The target is a BACON domain-containing protein from Bacteroidota, or possibly one domain of it: MITCLLFGVIAQANVNLRYYNKDSKTHKFEVKIAGSTKTVEFGSSRTASVTIQGGSEKAEIKTDCGWITVTNNSKIEIKDGCIVIK

The starting binder is an antibody Fv with heavy and light variable domains: VH: QVQLVQSGAEVKKPGSSVKVSCKASGYPFDDSTISWVRQAPGQGLEYLGIIILFMEHENYNEKFKGRVTITADKSTSTAYMELSSLRSEDTAVYYCARKPIETENQPKNDIVWGQGTMVTVSS VL: DVVMTQSPLSLPVTLGQPASISCRSSQSLLSSDHNNNLYWFQQRPGQSPRRLIYEASNKASGVPDRFSGSGSGTDFTLKISRVEAEDVGVYYCMQRLTLSLTFGQGTKLEIK

Modelled complex:
């Protein structure tokens, strides 16, 4: 008798953001994800994606307008050091 | 392989409108910007407008003052440029151009151009 | 608007000799992350433009090694180390500091 064990796929939860940085300035924001703190860079004038790794589908980003919560696959615009979720 | 295929040549009368299509293949459609640029016979390149596909954000050249409208249809991976109130000086080849969004590994920007669409405006 | 000025506008060159094309912008294209928002395109006769150089100095995929870009801020140069017959065409610089793109006037490269 052959016993076949079906192993679940272990997915690492991360926050992938697609962003447009409208500022001519690269922003380095403090990010909290799953209890960890890191700095994430958003390149000046770029239309890009970035992945925030950390075992959660939610992250908090400290902007010049305060903290904002983002989720995996969020689409954001950065202007005047602040984030708008689209 | 990224490819942009544009709609065929058009002959239009002054005062009418033209809508040029740009069908993309070979990449995730949302992960790019599509620009529209024209070239009158014997002339240089002139920017019309751009769309950021993942957020439906458009920017237009103010010279055209609302005569240009850029849209996209995600279900067909097709971008459109409509130019209204056509004049003879709008006679040109119209190009779409695609730039991928950048990743965190490095900013690698392969801009791909469509084959062009000749629009002739004459009475 | 950012004004882009190319020189020369006409560039006759002998096969196998170097060629150099200048592009100047009315304002700095250098972003705070030290990237220059400057692009070079080649347009062969009867064809659509094709990519050559992105971010001032990086060759696009499939571009021969004889092409190079340099410069920063407001002054940029495209060089062809040894011109070949297939290099005939018009060369454009373009800025993308913002989404309001502007192009240089073009430089027509011809074999003399």
């Amino acid at each position: 008798m052959i016993t076949c064990l079906l192993f679940g796929v272990i997915a690492q939860a991360n926050v992938n953001l697609r962003y447009y940085n409208k500022d001519s300035k690269t922003h380095k924001f403090e990010v909290k994800i799953a209890g960890s703190t890191k700095t994430v860079e958003f390149g000046s004038s770029r239309t890009a994606s970035v992945t925030i790794q950390g075992g959660s589908e939610k992250a908090e980003i400290k902007t010049d307008c305060g903290w904002i919560t983002v989720t995996n696959n969020s689409k954001i615009e950065i202007k005047d050091g602040c984030i708008v979720i689209k | 392989q990224v490819q942009l295929v544009q709609s065929g040549a058009e002959v239009k009368k002054p005062g009418s409108s033209v809508k040029v299509s740009c069908k993309a293949s070979g990449y995730p459609f949302d992960d790019s910007t599509i620009s529209w640029v024209r070239q009158a016979p014997g002339q240089g390149l002139e920017y019309l407008g751009i769309i950021i596909l993942f957020m439906e954000h458009e920017n237009y050249n103010e010279k055209f003052k609302g005569r240009v409208t850029i849209t996209a249809d995600k279900s067909t991976s097709t971008a459109y440029m409509e130019l209204s109130s056509l004049r003879s000086e709008d006679t040109a080849v119209y190009y779409c151009a695609r730039k991928p969004i950048e990743t965190e590994n490095q900013p690698k920007n392969d801009i791909v151009w469509g084959q062009g669409t000749m629009v002739t405006v004459s009475s | 608007d950012v004004v882009m000025t190319q020189s020369p506008l006409s560039l006759p060159v002998t096969l196998g000799q170097p060629a150099s094309i200048s592009c100047r912008s009315s304002q700095s294209l250098l972003s705070s992350d030290h990237n220059n928002n400057l692009y070079w395109f080649q347009q062969r006769p009867g064809q659509s433009p094709r990519r050559l150089i992105y971010e001032a100095s990086n060759k696009a995929s499939g571009v021969p090694d004889r092409f190079s870009g340099s410069g920063s801020g407001t002054d940029f140069t495209l060089k062809i180390s040894r011109v070949e017959a297939e290099d005939v065409g018009v060369y454009y610089c373009m800025q993308r500091l913002t989404l309001s793109l502007t192009f240089g006037q073009g430089t027509k490269l011809e074999i003399k």

The site combines target strands, which carry R18 to Y20, T47 to T51 and K75 to E77, with loop residues including K22, K25, T26, S45, R46 and K86. At the start, the binder's CDR-H2 covers the area around Y20, CDR-H3 runs alongside T47 to S49, and the light chain reaches T26 and S45.

Binder residues are marked heavy-chain or light-chain, and numbering is sequential along each chain. All structures and outcomes here are computational, so a prediction of the interface, rather than an experiment, decides each comparison. Every mutant is made from the best design so far, called the baseline, and judged against it.

With light-chain T98D on the binder, predicted affinity matches the baseline. The threonine, in CDR-L3, has no stable contact with the target, and the aspartate only grazes target S45. The added charge seems to find little to engage, and the replacement is not kept.

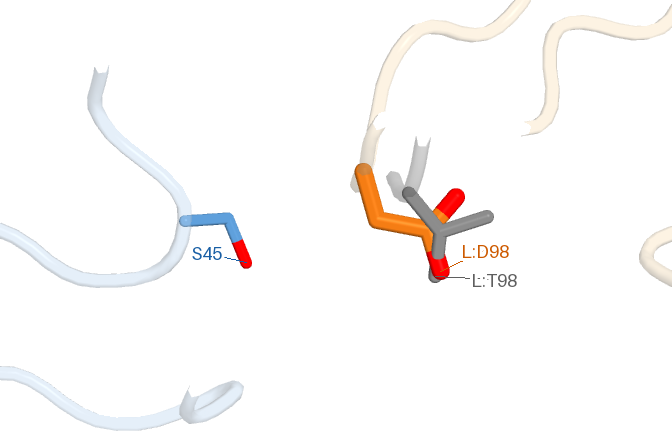
Light-chain T98D near target S45, with the old side chain in gray, the new one in orange and the target in blue. These views use one predicted model apiece and draw its polar contacts as dashes; the discussion ignores those that don't recur across predictions.

As long as heavy-chain I101T and light-chain D33T are both included, the binder is predicted to fall far short of the baseline. The CDR-H3 isoleucine rests against target R18, T47 and A48, whereas the smaller, polar threonine meets A48 and S49. In CDR-L1, the other new threonine touches target E41. Backbone hydrogen bonds to target K75, T47 and T26 disappear, suggesting a broad shift that cannot be assigned to either replacement alone.

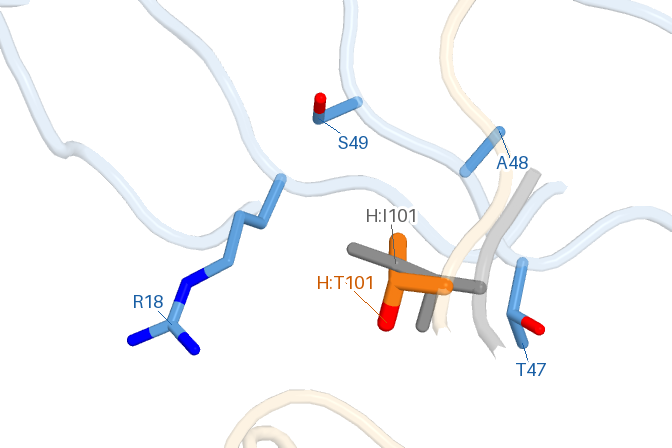
Heavy-chain I101T with target R18, T47, A48 and S49.

If light-chain N35R is introduced, binding is expected to improve. The CDR-L1 asparagine makes no lasting contact, but the longer arginine lies against target R46, and light-chain S31 gains a hydrogen bond to that same residue. Arginines can stack their flat guanidinium groups despite their like charges, so close contact and the new bond plausibly outweigh the repulsion. This mutant becomes the baseline.

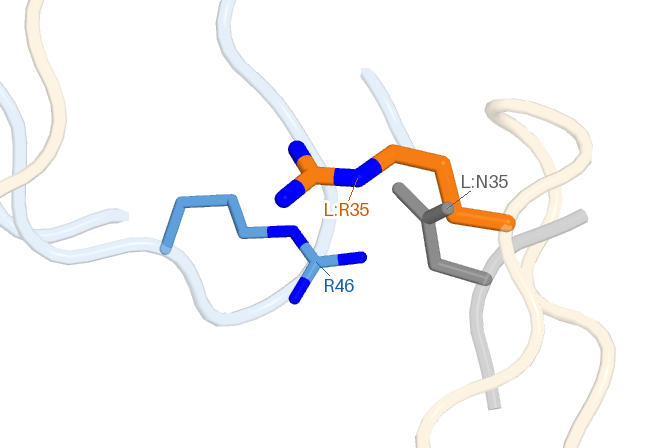
Light-chain N35R beside target R46.

For heavy-chain E104P, the predicted binding outlook is neutral. This CDR-H3 glutamate only brushes target V50 and T51, and proline has no persistent contact. Removing the charge and constraining the backbone cost little, which suggests a peripheral position. The baseline keeps its glutamate.

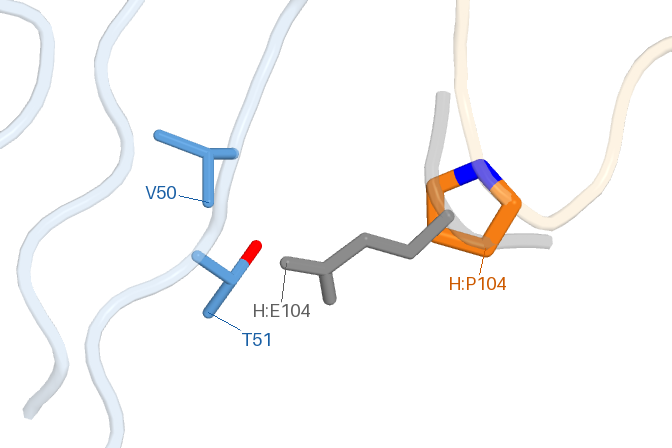
Heavy-chain E104P with target V50 and T51.

The mutant with heavy-chain I52F and M55K looks, in prediction, like a far worse binder than the baseline. In CDR-H2, the isoleucine sits against target Y20 and T47, and the methionine against Y20, E77 and K86. The mutant cannot be placed reliably on the target, so its contacts are unknown. A bulky ring, a new charge or both may disturb the fit around Y20.

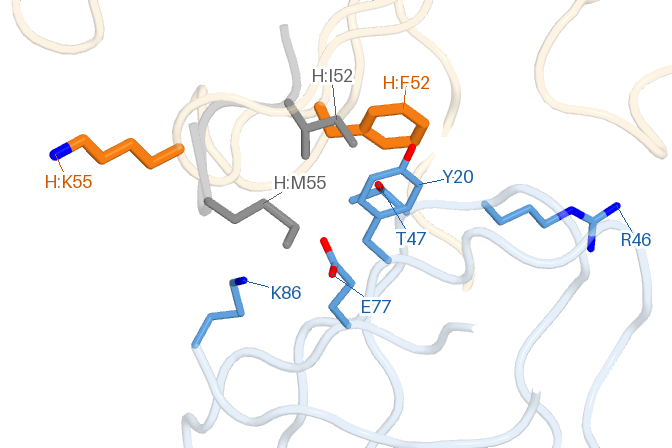
Heavy-chain I52F and M55K with target Y20, R46, T47, E77 and K86.

With heavy-chain M55L and K99Q, computed affinity is level with the baseline. Leucine preserves the methionine's contacts with target Y20 and K86, though not E77, and heavy-chain F54 now touches target T47. Neither lysine nor glutamine at the CDR-H3 position engages the target. Leucine appears to be an acceptable nonpolar substitute, but this mutant is not carried forward.

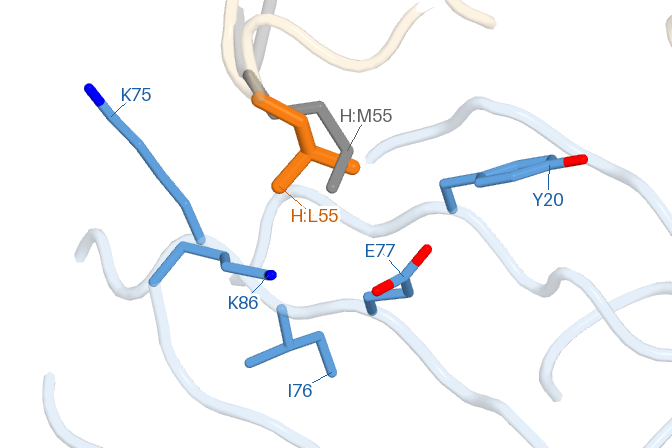
Heavy-chain M55L among target Y20, K75, I76, E77 and K86.

As long as it carries heavy-chain F54E and light-chain S32Q, the binder is expected to underperform the baseline by a wide margin. The CDR-H2 phenylalanine lies against target R18, Y19 and K75, while the CDR-L1 serine hydrogen-bonds to target T26. No dependable arrangement emerges for the mutant complex. Glutamate might seem a natural partner for arginine and lysine, but their long side chains may be better served by a ring, although the light-chain replacement could also contribute.

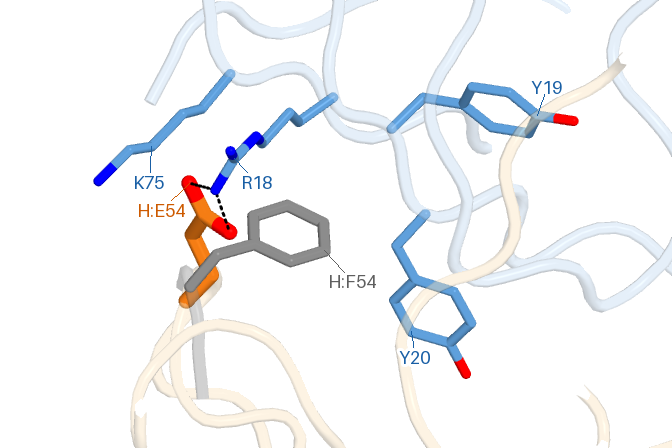
Heavy-chain F54E with target R18, Y19, Y20 and K75.

For light-chain S32E with R35N, the modelled outlook is negative. Glutamate keeps the serine's hydrogen bond to the target T26 backbone and adds contact with K25, but loses the bond to the T26 side chain. Returning to asparagine removes the contact with target R46, and light-chain S31 and N37 lose their hydrogen bonds to it. Given the earlier gain from arginine alone, the reversion probably explains at least part of the decline.

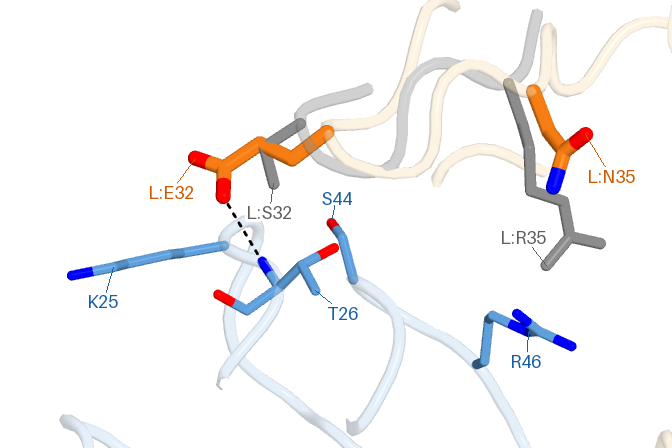
Light-chain S32E and R35N with target K25, T26, S44 and R46.

The mutant with heavy-chain F54I and E104S looks like a far weaker binder than the baseline in the computation. Isoleucine still reaches target R18 and K75 but loses Y19 and the backbone hydrogen bond to K75. Heavy-chain M55 shifts from target E77 and K86 toward Y19 and K75, while the new serine gives up only glancing contacts. Since proline was tolerated in place of that glutamate, the missing aromatic ring is the likelier cause.

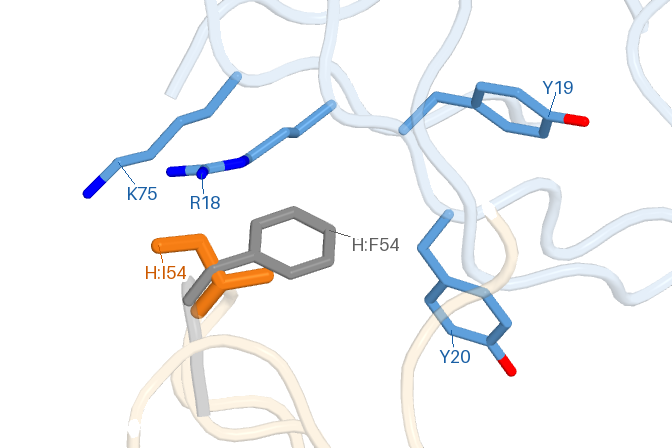
Heavy-chain F54I with target R18, Y19, Y20 and K75.

With heavy-chain I101Y and T103N in CDR-H3, predicted affinity drops far below the baseline. Tyrosine meets target R18, T47 and A48 just as isoleucine does, and asparagine skims S49 just as threonine does. The contacts do not explain the loss, though the larger ring may fit the same space poorly.

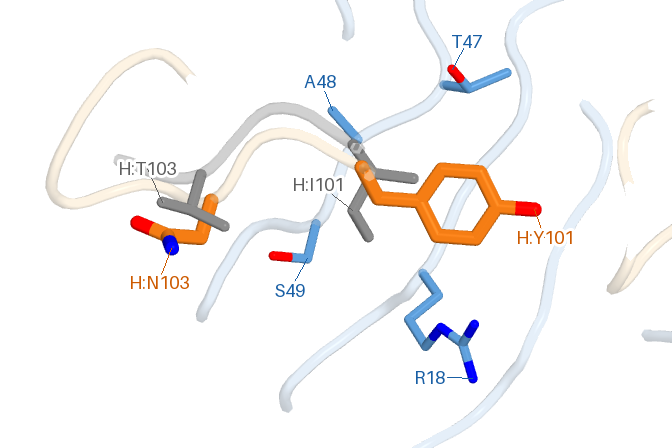
Heavy-chain I101Y and T103N with target R18, T47, A48 and S49.

If heavy-chain E102P is introduced, binding is predicted to weaken sharply. This CDR-H3 glutamate forms a salt bridge with target R46 and pairs its backbone with those of T47 and S49, much like an added strand. Proline has neither a charge nor an amide hydrogen, and it loses the salt bridge and the T47 bond. Heavy-chain T33 and I52 also lose touch with target T47, so the pairing probably helps seat the neighbouring loops.

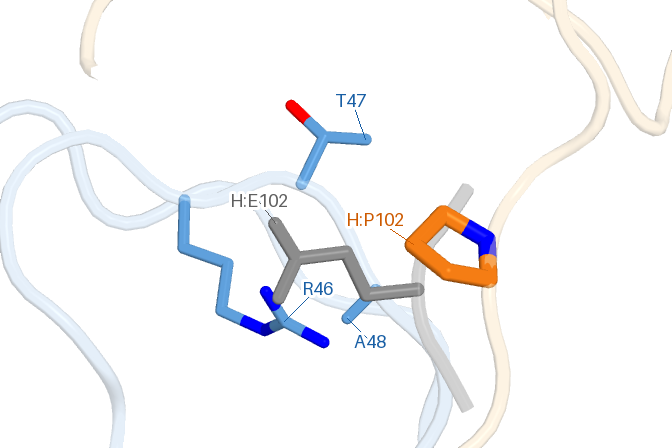
Heavy-chain E102P with target R46, T47 and A48.

For light-chain N37Q, the computed binding outlook is negative. The CDR-L1 asparagine hydrogen-bonds to target R46, while glutamine finds no stable partner. The bond from light-chain S31 to R46 also goes, as does the contact between heavy-chain T33 and target T47. The amide is the same, so the extra methylene presumably carries it out of position.

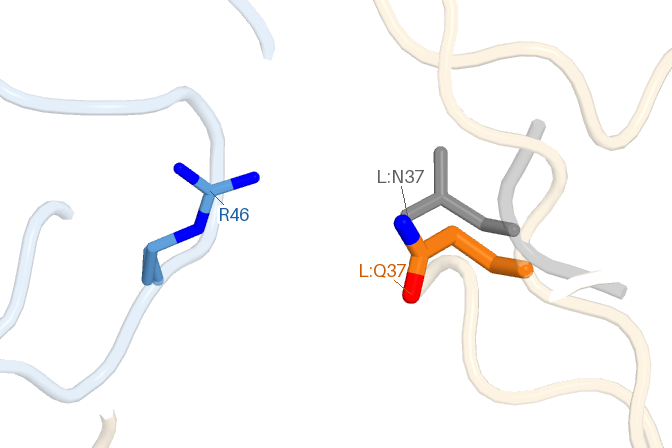
Light-chain N37Q beside target R46.

The mutant with heavy-chain I101L and light-chain L99R looks far worse than the baseline in predicted binding. Leucine retains the isoleucine's contacts with target R18, T47 and A48. In CDR-L3, arginine abandons target Y20 for K22, bonding to its backbone but bringing like charges together. Heavy-chain M55 also leaves Y20, and CDR-L1 loses hydrogen bonds to target R46 and T26. Uncovering Y20 is a plausible cause, although the altered branching in CDR-H3 may matter too.

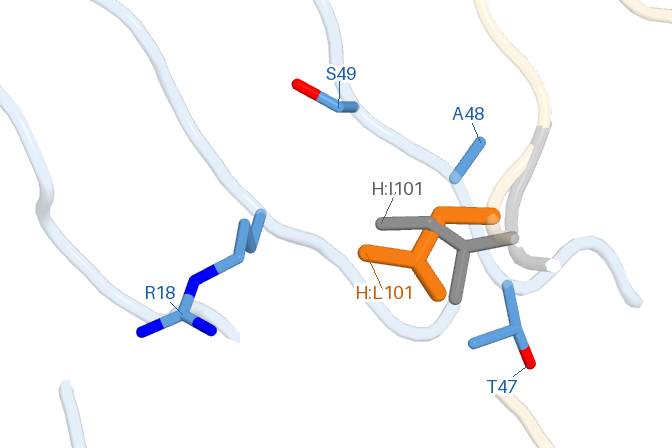
Heavy-chain I101L with target R18, T47, A48 and S49.

With heavy-chain M55L and light-chain T98D, predicted affinity rises above the baseline. Leucine again holds target Y20 and K86 while releasing E77. Where the threonine only skirts target S24 and S45, aspartate now settles against S45 and hydrogen-bonds to Y20. Each replacement appeared earlier in a neutral mutant, so the gain may depend on their combination around Y20, or on light-chain R35, which was absent when the aspartate was first tried. Both enter the baseline.

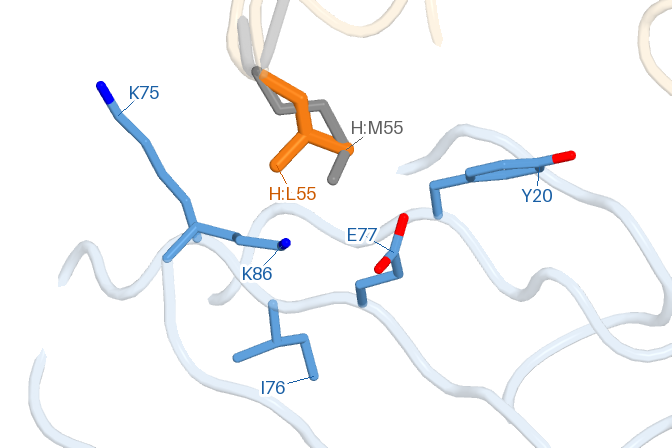
Heavy-chain M55L with target Y20, K75, I76, E77 and K86.

As long as light-chain R96Y is included, the binder is predicted to trail the baseline badly. Neither side chain at this CDR-L3 position holds a contact with the target, and the only loss is between light-chain D98 and target S45. That hardly explains so large a drop, and the arginine may instead support the shape of the binder's loops.

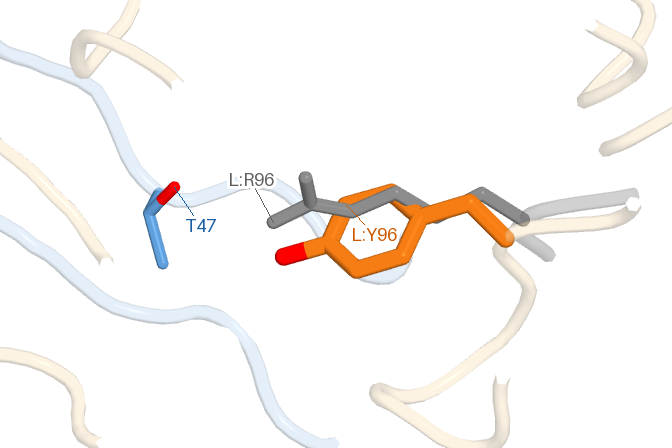
Light-chain R96Y shown with target T47.

If heavy-chain H57Y and light-chain S32D are introduced, modelled binding improves. The CDR-H2 tyrosine keeps the histidine's contact with target Y20 and extends to K22. The aspartate preserves the serine's hydrogen bonds to target T26 while fitting against K25 and T26. A larger ring and an acid near a lysine both seem suited to these surroundings, but their contributions cannot be separated. Both are carried forward.

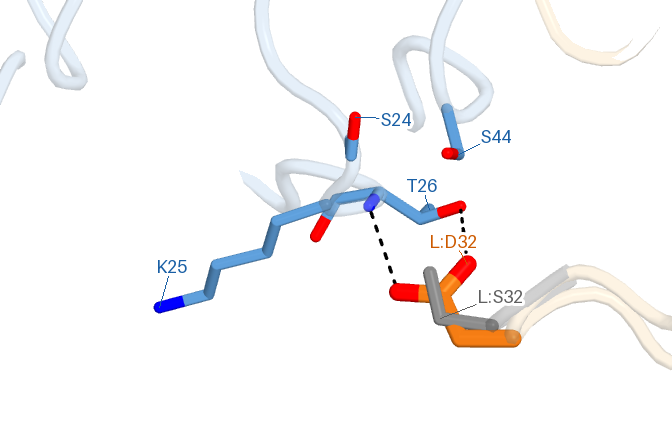
Light-chain S32D with target S24, K25, T26 and S44.

For heavy-chain I52Q with light-chain L99Y, the predicted outlook is strongly negative. Glutamine keeps the isoleucine's contact with target T47 but loses Y20. Tyrosine stays against Y20, as leucine does, and adds a hydrogen bond to T47. Elsewhere, light-chain D98 loses its bond to target Y20, heavy-chain D30 its salt bridge with R18, and heavy-chain T33 its contact with T47. The new bond apparently cannot repay the disruption of a snug nonpolar fit.

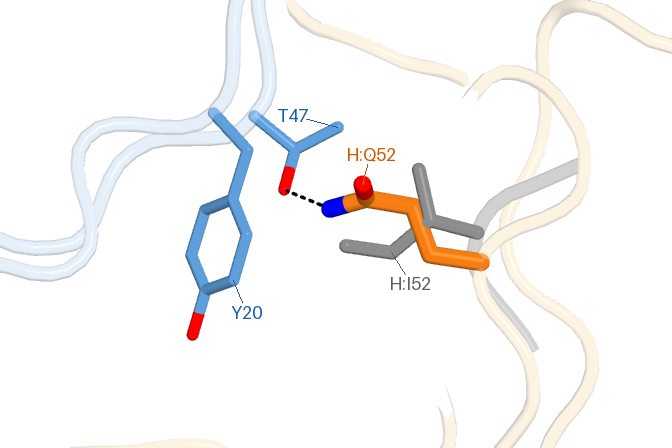
Heavy-chain I52Q with target Y20 and T47.

The mutant with heavy-chain E102M and E104F looks like a worse binder than the baseline in prediction. Methionine preserves the backbone pairing with target T47 and S49 and leans on R46, while phenylalanine makes no sustained contact. Light-chain R35 comes away from target R46, and heavy-chain F54 from T47. In this baseline heavy-chain E102 shows no salt bridge to lose, so the cost may come from crowding at R46 or from less negative charge facing a basic site.

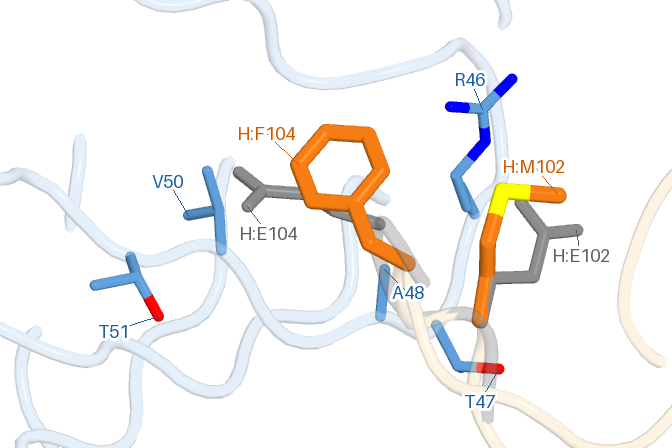
Heavy-chain E102M and E104F with target R46, T47, A48, V50 and T51.

The best design overall carries heavy-chain M55L and H57Y with light-chain S32D, N35R and T98D. It is predicted to bind far better than the start, and its interface is modelled with confidence.

Its sequence is: VH: QVQLVQSGAEVKKPGSSVKVSCKASGYPFDDSTISWVRQAPGQGLEYLGIIILFLEYENYNEKFKGRVTITADKSTSTAYMELSSLRSEDTAVYYCARKPIETENQPKNDIVWGQGTMVTVSS VL: DVVMTQSPLSLPVTLGQPASISCRSSQSLLSDDHRNNLYWFQQRPGQSPRRLIYEASNKASGVPDRFSGSGSGTDFTLKISRVEAEDVGVYYCMQRLDLSLTFGQGTKLEIK

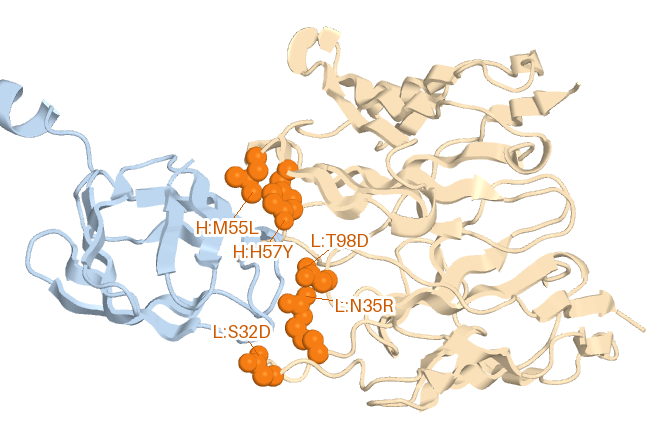
The final complex, with the target in pale blue, the binder in pale orange and the side chains that differ from the start as orange spheres.

The predictions favor a close nonpolar and aromatic surround for target Y20, made by heavy-chain I52, L55 and Y57 and light-chain L99, with a hydrogen bond from light-chain D98. Near target R18, they favor the aromatic ring of heavy-chain F54, the branched side chain of heavy-chain I101, and salt bridges from heavy-chain D30 and D31. Heavy-chain position 102 does best as a glutamate whose backbone pairs with target T47 and S49. Target R46 is best met by light-chain R35 lying against it, short hydrogen-bonding side chains at light-chain S31 and N37, and the acid of light-chain D33, while light-chain D32 suits target K25 and T26.

The predictions argue against proline in the paired stretch of CDR-H3, a longer amide at light-chain 37, and tyrosine in place of light-chain R96, even though that arginine has no direct partner on the target. They also disfavor positive or polar replacements for the aliphatic residues around target Y20, and every tested departure from heavy-chain F54 or I101, although that evidence comes from paired replacements. Heavy-chain 99 and 104 appear more forgiving, but neither yields a predicted gain.